User: The target is a BON domain-containing protein from Aquitalea sp. LB_tupeE: MGSHAIIAHAEDAPVSDEQLASNVKNALDSDPELKALNLHVVSKKQEVTIDGKMTDDQQMYKAGVIAEKVPGVKFVINNMNM

The starting antibody Fv is: VH: EVQLQQSGTVLARPGTSVKMSCKASGYTFTNAFMHWVKQRPGQGLEWIGSINPKNGNTNYKQKFKGKAKLTAVTSASTAYMEVNSLTNEDSAVYYCTRSRASGALKYWGQGTLVTVSA VL: DIQMTQTTSSLSASLGDRVTIGCRASQDIRGFLNWYQQKPDGAVRLLIYYENLLASGVPSRFSGSGSGTHFSLTISNLEQEDIGTYFCHQNYSSPLTFGSGTKLEIK

Modelled complex:
Amino acid sequence: MGSHAIIAHAEDAPVSDEQLASNVKNALDSDPELKALNLHVVSKKQEVTIDGKMTDDQQMYKAGVIAEKVPGVKFVINNMNM
Amino acid sequence: EVQLQQSGTVLARPGTSVKMSCKASGYTFTNAFMHWVKQRPGQGLEWIGSINPKNGNTNYKQKFKGKAKLTAVTSASTAYMEVNSLTNEDSAVYYCTRSRASGALKYWGQGTLVTVSA
Amino acid sequence: DIQMTQTTSSLSASLGDRVTIGCRASQDIRGFLNWYQQKPDGAVRLLIYYENLLASGVPSRFSGSGSGTHFSLTISNLEQEDIGTYFCHQNYSSPLTFGSGTKLEIK
Repeated sequence: MGSHAIIAHAEDAPVSDEQLASNVKNALDSDPELKALNLHVVSKKQEVTIDGKMTDDQQMYKAGVIAEKVPGVKFVINNMNM
Repeated sequence: EVQLQQSGTVLARPGTSVKMSCKASGYTFTNAFMHWVKQRPGQGLEWIGSINPKNGNTNYKQKFKGKAKLTAVTSASTAYMEVNSLTNEDSAVYYCTRSRASGALKYWGQGTLVTVSA
Repeated sequence: DIQMTQTTSSLSASLGDRVTIGCRASQDIRGFLNWYQQKPDGAVRLLIYYENLLASGVPSRFSGSGSGTHFSLTISNLEQEDIGTYFCHQNYSSPLTFGSGTKLEIK
């Protein structure tokens, strides 16, 4: 049995906060409306914060849905404002 | 675990005001919007408005502007709603509820019953 | 304001049934549609958000579907604890609005 096929359990998944923020940013940028807003994303202990200007409240909610679905995200703090 | 504990039942006279509370625990109070929802006896749910506890900014359904006042005291992790000029139409259960970032209302208080009668 | 219409005000079904509750928005809400259950004692819980996403802790026998303006909540294999009133809710545009509710009774 080789050691090269190590499979991490979900509780052991080692996604760094830097990688998680990048993954969330990429997911947000896959939506053309949200990409146009040039949103800022940080992650601390898998709690993701989204900052940026919006022109409509639905943009905030859509960003929240997208970010919450990214694997490894524990909680989303949505700081978008007009 | 997230919990929203609301203040107790209010019996009030027409023309007075009531101020009810919603004490939050299990999360950083300033990280999420607090919403208030009205339900008259035997009726559906009606959104009143929301407050961002981080900055105190509010958003109200038009019919509740000037009727309801939403505030938050961050040091006490408590949101408040004051309803003025009470009439029989204000007799209802009032819920506080915290949204997720998606806007879905995930966590609900147990409700505060307000009864307005002469 | 966006009107949310639930034309069925009450529904009776038997244990094990599959029931579907409908909801219609007065305009396109781009999937910003949520479903809540209110128990007879008044407790409210989120079931489905963003049209078809299952909230954590909710049994997989609950599912959501829809498009644009027409939405459905489906409960498969109905159980006794499913009694209550079901509300749709849109968070696409302020003011946030709910449907009038569909009361589910178990016969």

Where do they meet?

Expert: The site spans target helix residues, including Q58, Y61, V65 and E68, and the strand and loops from F75 to N79. Each chain is numbered sequentially. All structures and binding effects here come from computation, not measurement.

User: What do heavy M34F and R100P do in the first trial?

Expert: They make a far poorer predicted binder than the parent, the best design so far. No reliable pose emerges. Heavy M34 has no steady contact, but proline cannot replace heavy R100's salt bridge to target E68 and may distort CDR-H3.

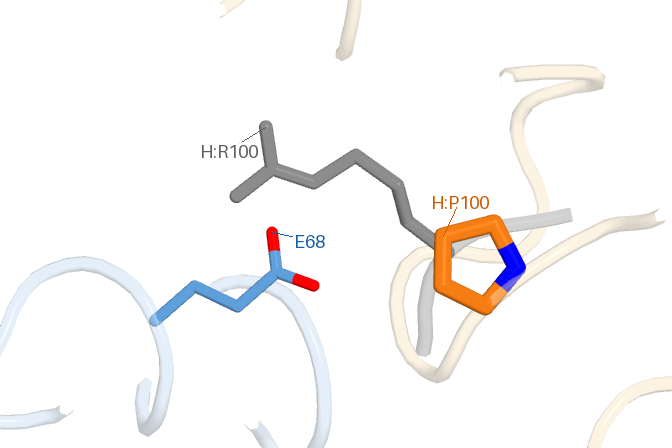
Heavy R100P near target E68, with old side chains gray, new ones orange and target residues blue. The close-ups each come from a single predicted structure, whose polar contacts are dashed; a bond that most other predictions lack is treated as absent in the text.

User: And heavy R98Q with G103L?

Expert: This is a much poorer predicted binder, with no dependable placement. In the parent, heavy R98 rests against target F75 and heavy G103 grazes target Y61, where leucine might not fit.

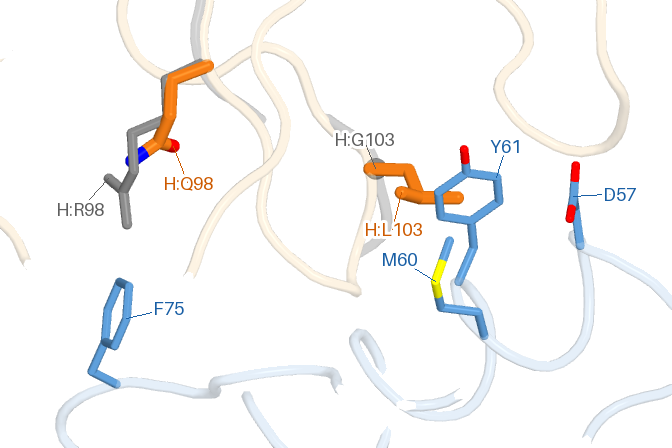
Heavy G103L and R98Q, overlaid on the parent's pose, near target Y61 and F75.

User: What about heavy N31A and G103Y with light N91Y?

Expert: The result is a far poorer predicted binder, its pose uncertain. Alanine shortens the residue touching target I77, while both tyrosines replace smaller residues skimming target Y61, possibly crowding it.

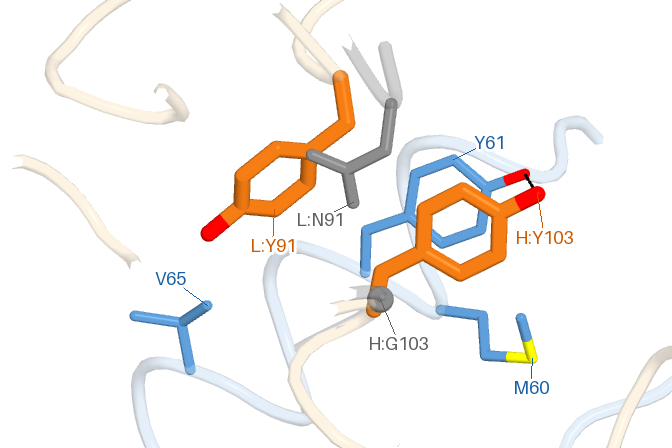
Light N91Y and heavy G103Y near target M60, Y61 and V65.

User: Heavy N31M and S102D with light N91Y?

Expert: Again, a far poorer predicted binder without a trustworthy pose. Heavy S102 lies against target V65, and aspartate there could repel nearby target E68, though the other substitutions may contribute.

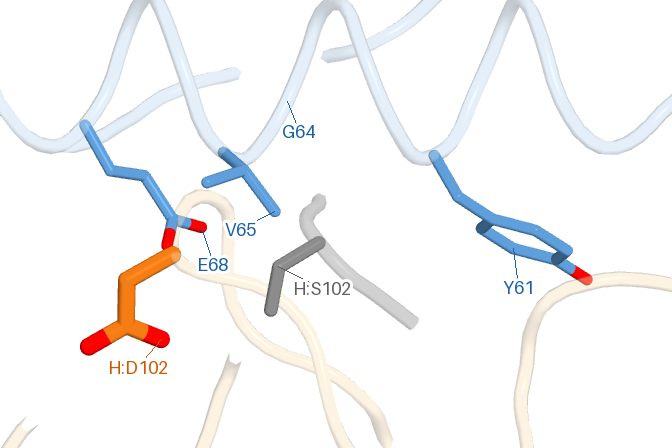
Heavy S102D, overlaid on the parent's pose, near target V65 and E68.

User: How about heavy K54S with light F32D and Y50M?

Expert: That variant is a much poorer predicted binder, and its position is unresolved. It replaces heavy K54, which hydrogen-bonds to target N79, and the light-chain rings covering target Y61, K62 and V65. Losing that packing is a plausible cause.

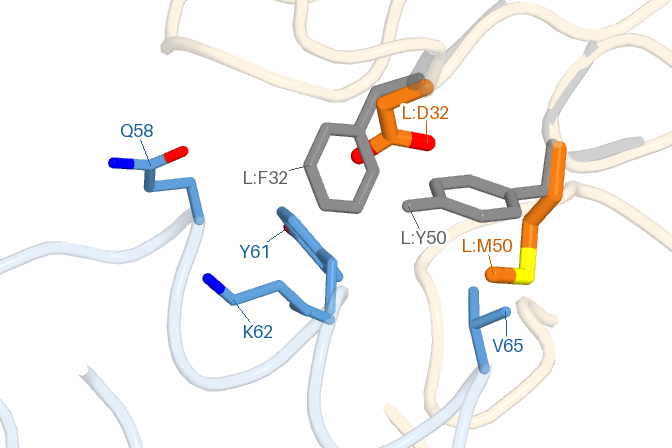
Light Y50M and F32D, overlaid on the parent's pose, near target Y61, K62 and V65.

User: What happens with heavy N31H and light L96W?

Expert: They give a far better predicted binder, which becomes the parent. Heavy H31 keeps the contact with target I77 and adds F75. Light W96 reaches target Y61, which leucine does not steadily touch. Both rings probably cover more hydrophobic surface, but their contributions cannot be separated.

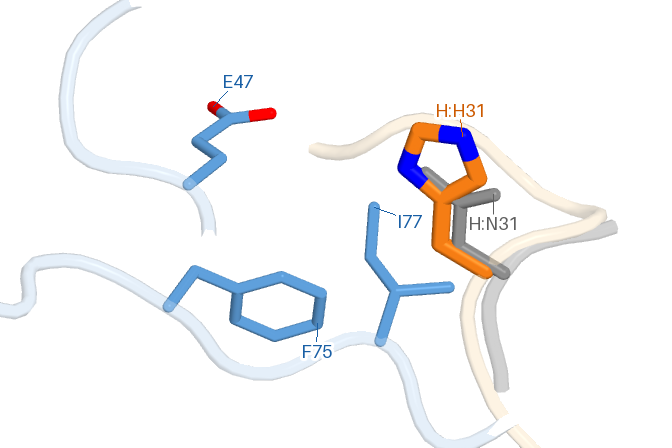
Heavy N31H near target F75 and I77.

User: Next, heavy A101P with light N91R?

Expert: The pair yields a far poorer predicted binder with no convincing pose. Heavy A101 nestles against target V76, and its backbone hydrogen-bonds to target E68. Proline lacks the amide hydrogen for such a bond, and arginine may crowd target Y61.

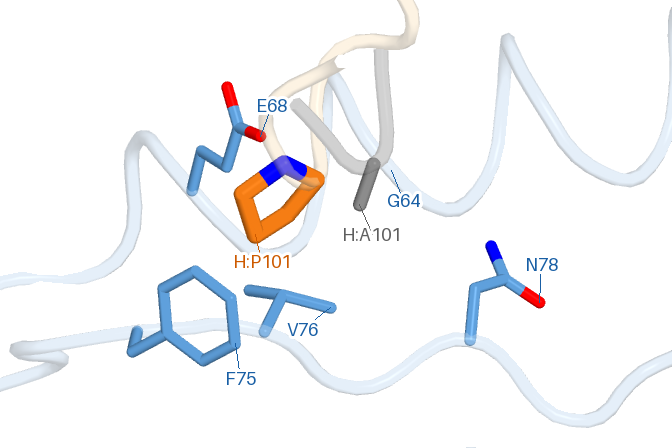
Heavy A101P, overlaid on the parent's pose, near target E68 and V76.

User: And heavy A32F alone?

Expert: It is a better predicted binder and the new parent. Alanine makes no steady contact, whereas phenylalanine packs against target F75, taking over from heavy H31 and R98. Ring against ring seems to suit this spot.

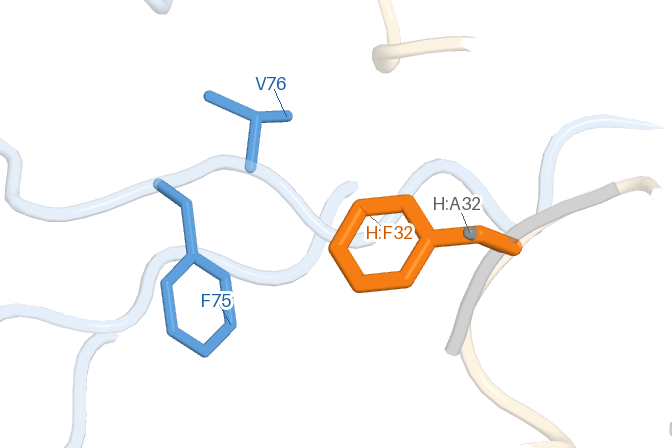
Heavy A32F near target F75 and V76.

User: What does heavy S102L do?

Expert: By itself it makes a far poorer predicted binder, with no reliable pose. The parent's serine touches target V65 and bonds through its backbone to target E68. Leucine's branched shape may disturb that fit.

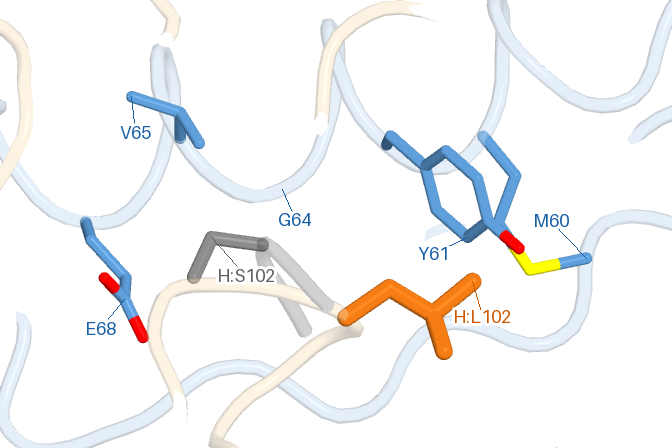
Heavy S102L near target G64, V65 and E68.

User: Heavy A101S with light R30Y and N91V?

Expert: This too is a much poorer predicted binder, lacking a settled placement. Light R30 and N91 only brush target Q58 and Y61, respectively. Serine puts a hydroxyl beside hydrophobic target V76, a possible but unisolated cost.

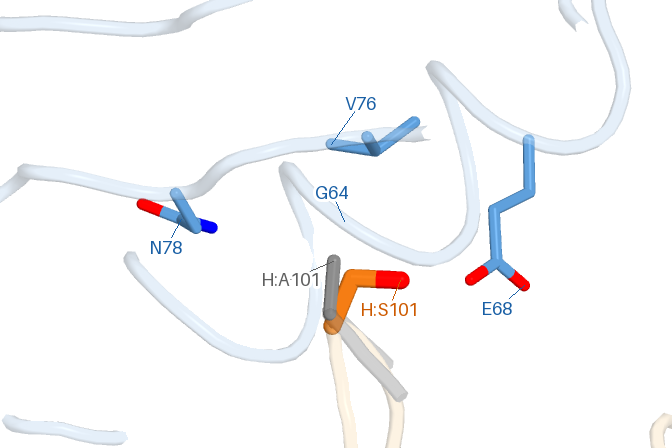
Heavy A101S near target E68 and V76.

User: What of heavy R100N and S102Y with light Y92S?

Expert: The variant is a comparable predicted binder, so the parent stays. Heavy R100's salt bridge and the backbone bonds from heavy 101 and 102 to target E68 disappear. Perhaps in compensation, heavy Y102 lies against target V65 and E68, and light S92 trades packing for hydrogen bonding with target Q58. Size alone therefore seems not to explain the leucine result.

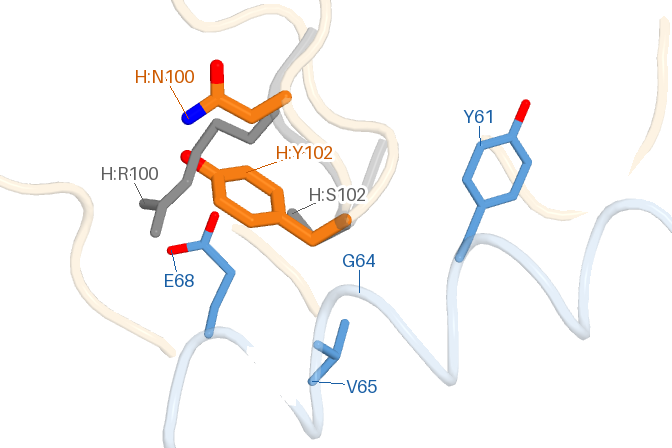
Heavy S102Y and R100N near target V65 and E68.

User: And heavy A101T?

Expert: It is a far poorer predicted binder. Threonine still touches target V76, adds N78 and hydrogen-bonds to E68, but the backbone bonds from heavy 101 and 102 to E68 are lost, as is heavy R100's packing there. The branched side chain probably nudges the loop out of place.

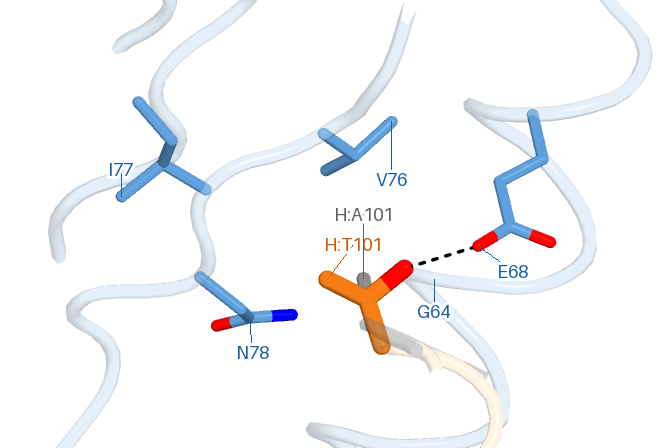
Heavy A101T near target E68, V76 and N78.

User: How do heavy F32M and A101L fare with light N91V?

Expert: Together they produce a much poorer predicted binder whose pose is unclear. The ring against target F75 goes, and leucine may overfill alanine's space by target V76. Light 91, beside target Y61, could also matter.

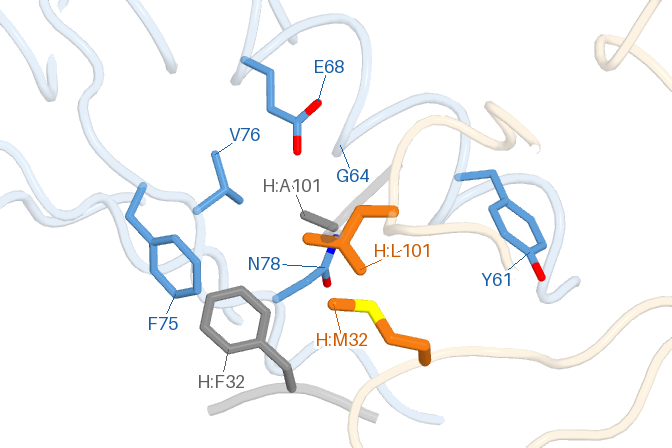
Heavy A101L and F32M near target E68, F75 and V76.

User: Heavy F32L with K54S?

Expert: That is a poorer predicted binder. Leucine still meets target F75, now joined by heavy Y27 and R100, but heavy S102's backbone bond to target E68 is lost. Serine drops lysine's faint contact with target N79. Leucine may fit less well than a ring, though neither substitution is isolated.

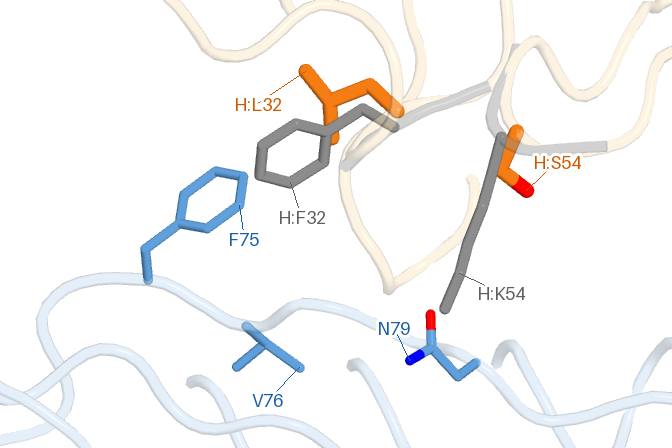
Heavy F32L and K54S near target F75 and N79.

User: What about heavy N59K with light F32P and Y49N?

Expert: They leave a far poorer predicted binder with no credible pose. Heavy N59 and light framework Y49 only graze target D57 and E68, respectively, so suspicion falls on losing light F32's packing against target Y61 and K62.

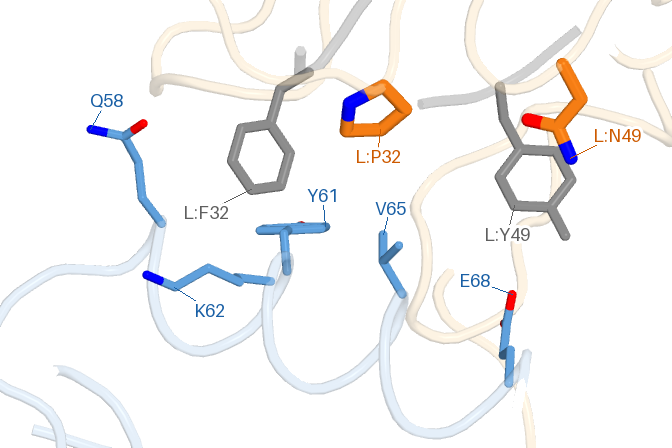
Light F32P and Y49N near target Y61, K62 and E68.

User: And light Y92K?

Expert: It is neither a better nor a poorer predicted binder, and the parent remains. Lysine only skims target Q58, where tyrosine packs, but light R30 and F32 gain contact with Q58, perhaps making up the difference.

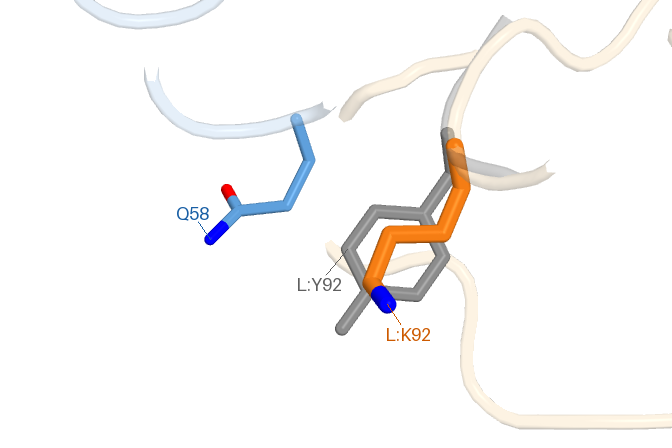
Light Y92K near target Q58.

User: Heavy R100K and G103L with light Y49H?

Expert: These make a far poorer predicted binder, with no reliable placement. Lysine keeps the positive charge facing target E68, and light Y49 scarcely touches that residue, so crowding by leucine near target Y61 is a reasonable guess.

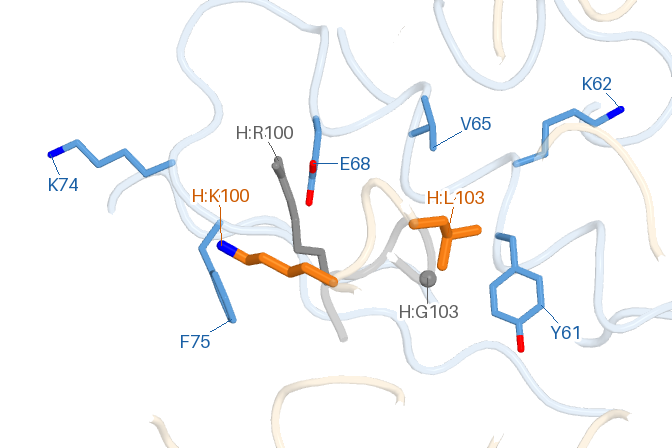
Heavy R100K and G103L near target Y61 and E68.

User: What do heavy F29L and R100A do with light E51A?

Expert: They give a better predicted binder, which becomes the parent. Heavy A100 only brushes target E68, giving up the salt bridge, while heavy 29 and light 51 have no steady contact before or after. Light F32 and Y92 gain packing and a backbone bond, respectively, with target Q58. Heavy F33's contact with target M60 and heavy S102's bond to E68 are lost. The contacts do not clearly explain the gain.

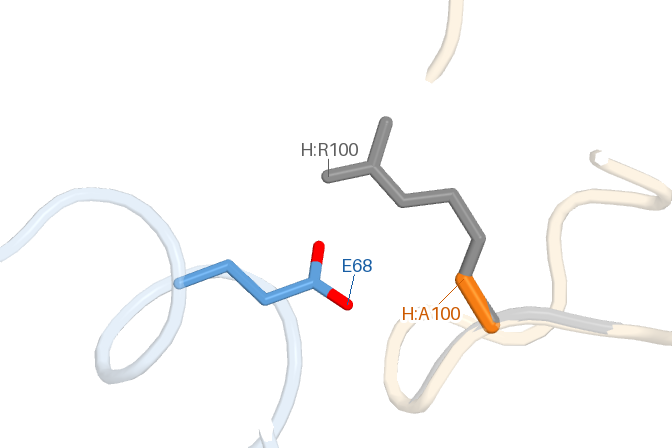
Heavy R100A near target E68.

User: Which design is best overall?

Expert: That last parent, a far better predicted binder than the start, with a confidently modelled interface. It carries heavy F29L, N31H, A32F and R100A, plus light E51A and L96W.

Its sequence is: VH: EVQLQQSGTVLARPGTSVKMSCKASGYTLTHFFMHWVKQRPGQGLEWIGSINPKNGNTNYKQKFKGKAKLTAVTSASTAYMEVNSLTNEDSAVYYCTRSAASGALKYWGQGTLVTVSA VL: DIQMTQTTSSLSASLGDRVTIGCRASQDIRGFLNWYQQKPDGAVRLLIYYANLLASGVPSRFSGSGSGTHFSLTISNLEQEDIGTYFCHQNYSSPWTFGSGTKLEIK

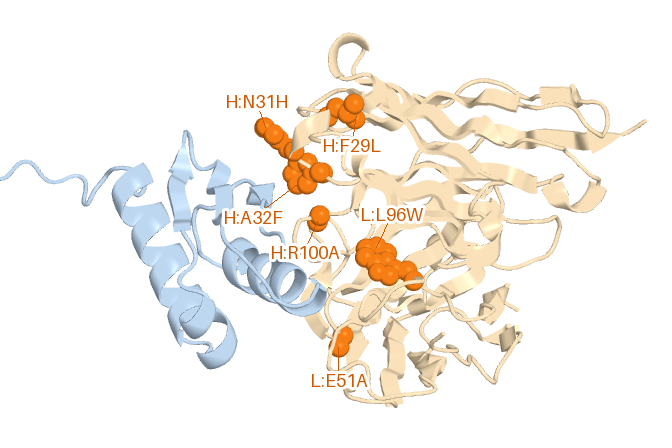
The final complex, with the target pale blue, the binder pale orange and side chains differing from the start as orange spheres.

User: So what does this target want?

Expert: The predictions favor aromatic rings on its exposed hydrophobic patches: heavy F32 on target F75, heavy H31 on I77, light W96 and F32 around Y61, and light Y50 on V65. They favor a small alanine at heavy 101, against target V76 with its backbone bonded to E68. Heavy 102 suits serine and, in one combination, tolerates tyrosine.

Heavy K54 hydrogen-bonds to target N79 and light R30 pairs with target E33, though neither is tested alone. The salt bridge from heavy 100 appears dispensable, and light 92 accepts varied side chains.

The clearest things to avoid are threonine at heavy 101 and leucine at heavy 102. Proline in CDR-H3, bulk at heavy 103, and replacing light F32 or N91 also accompany far poorer predicted binders, but only alongside other substitutions.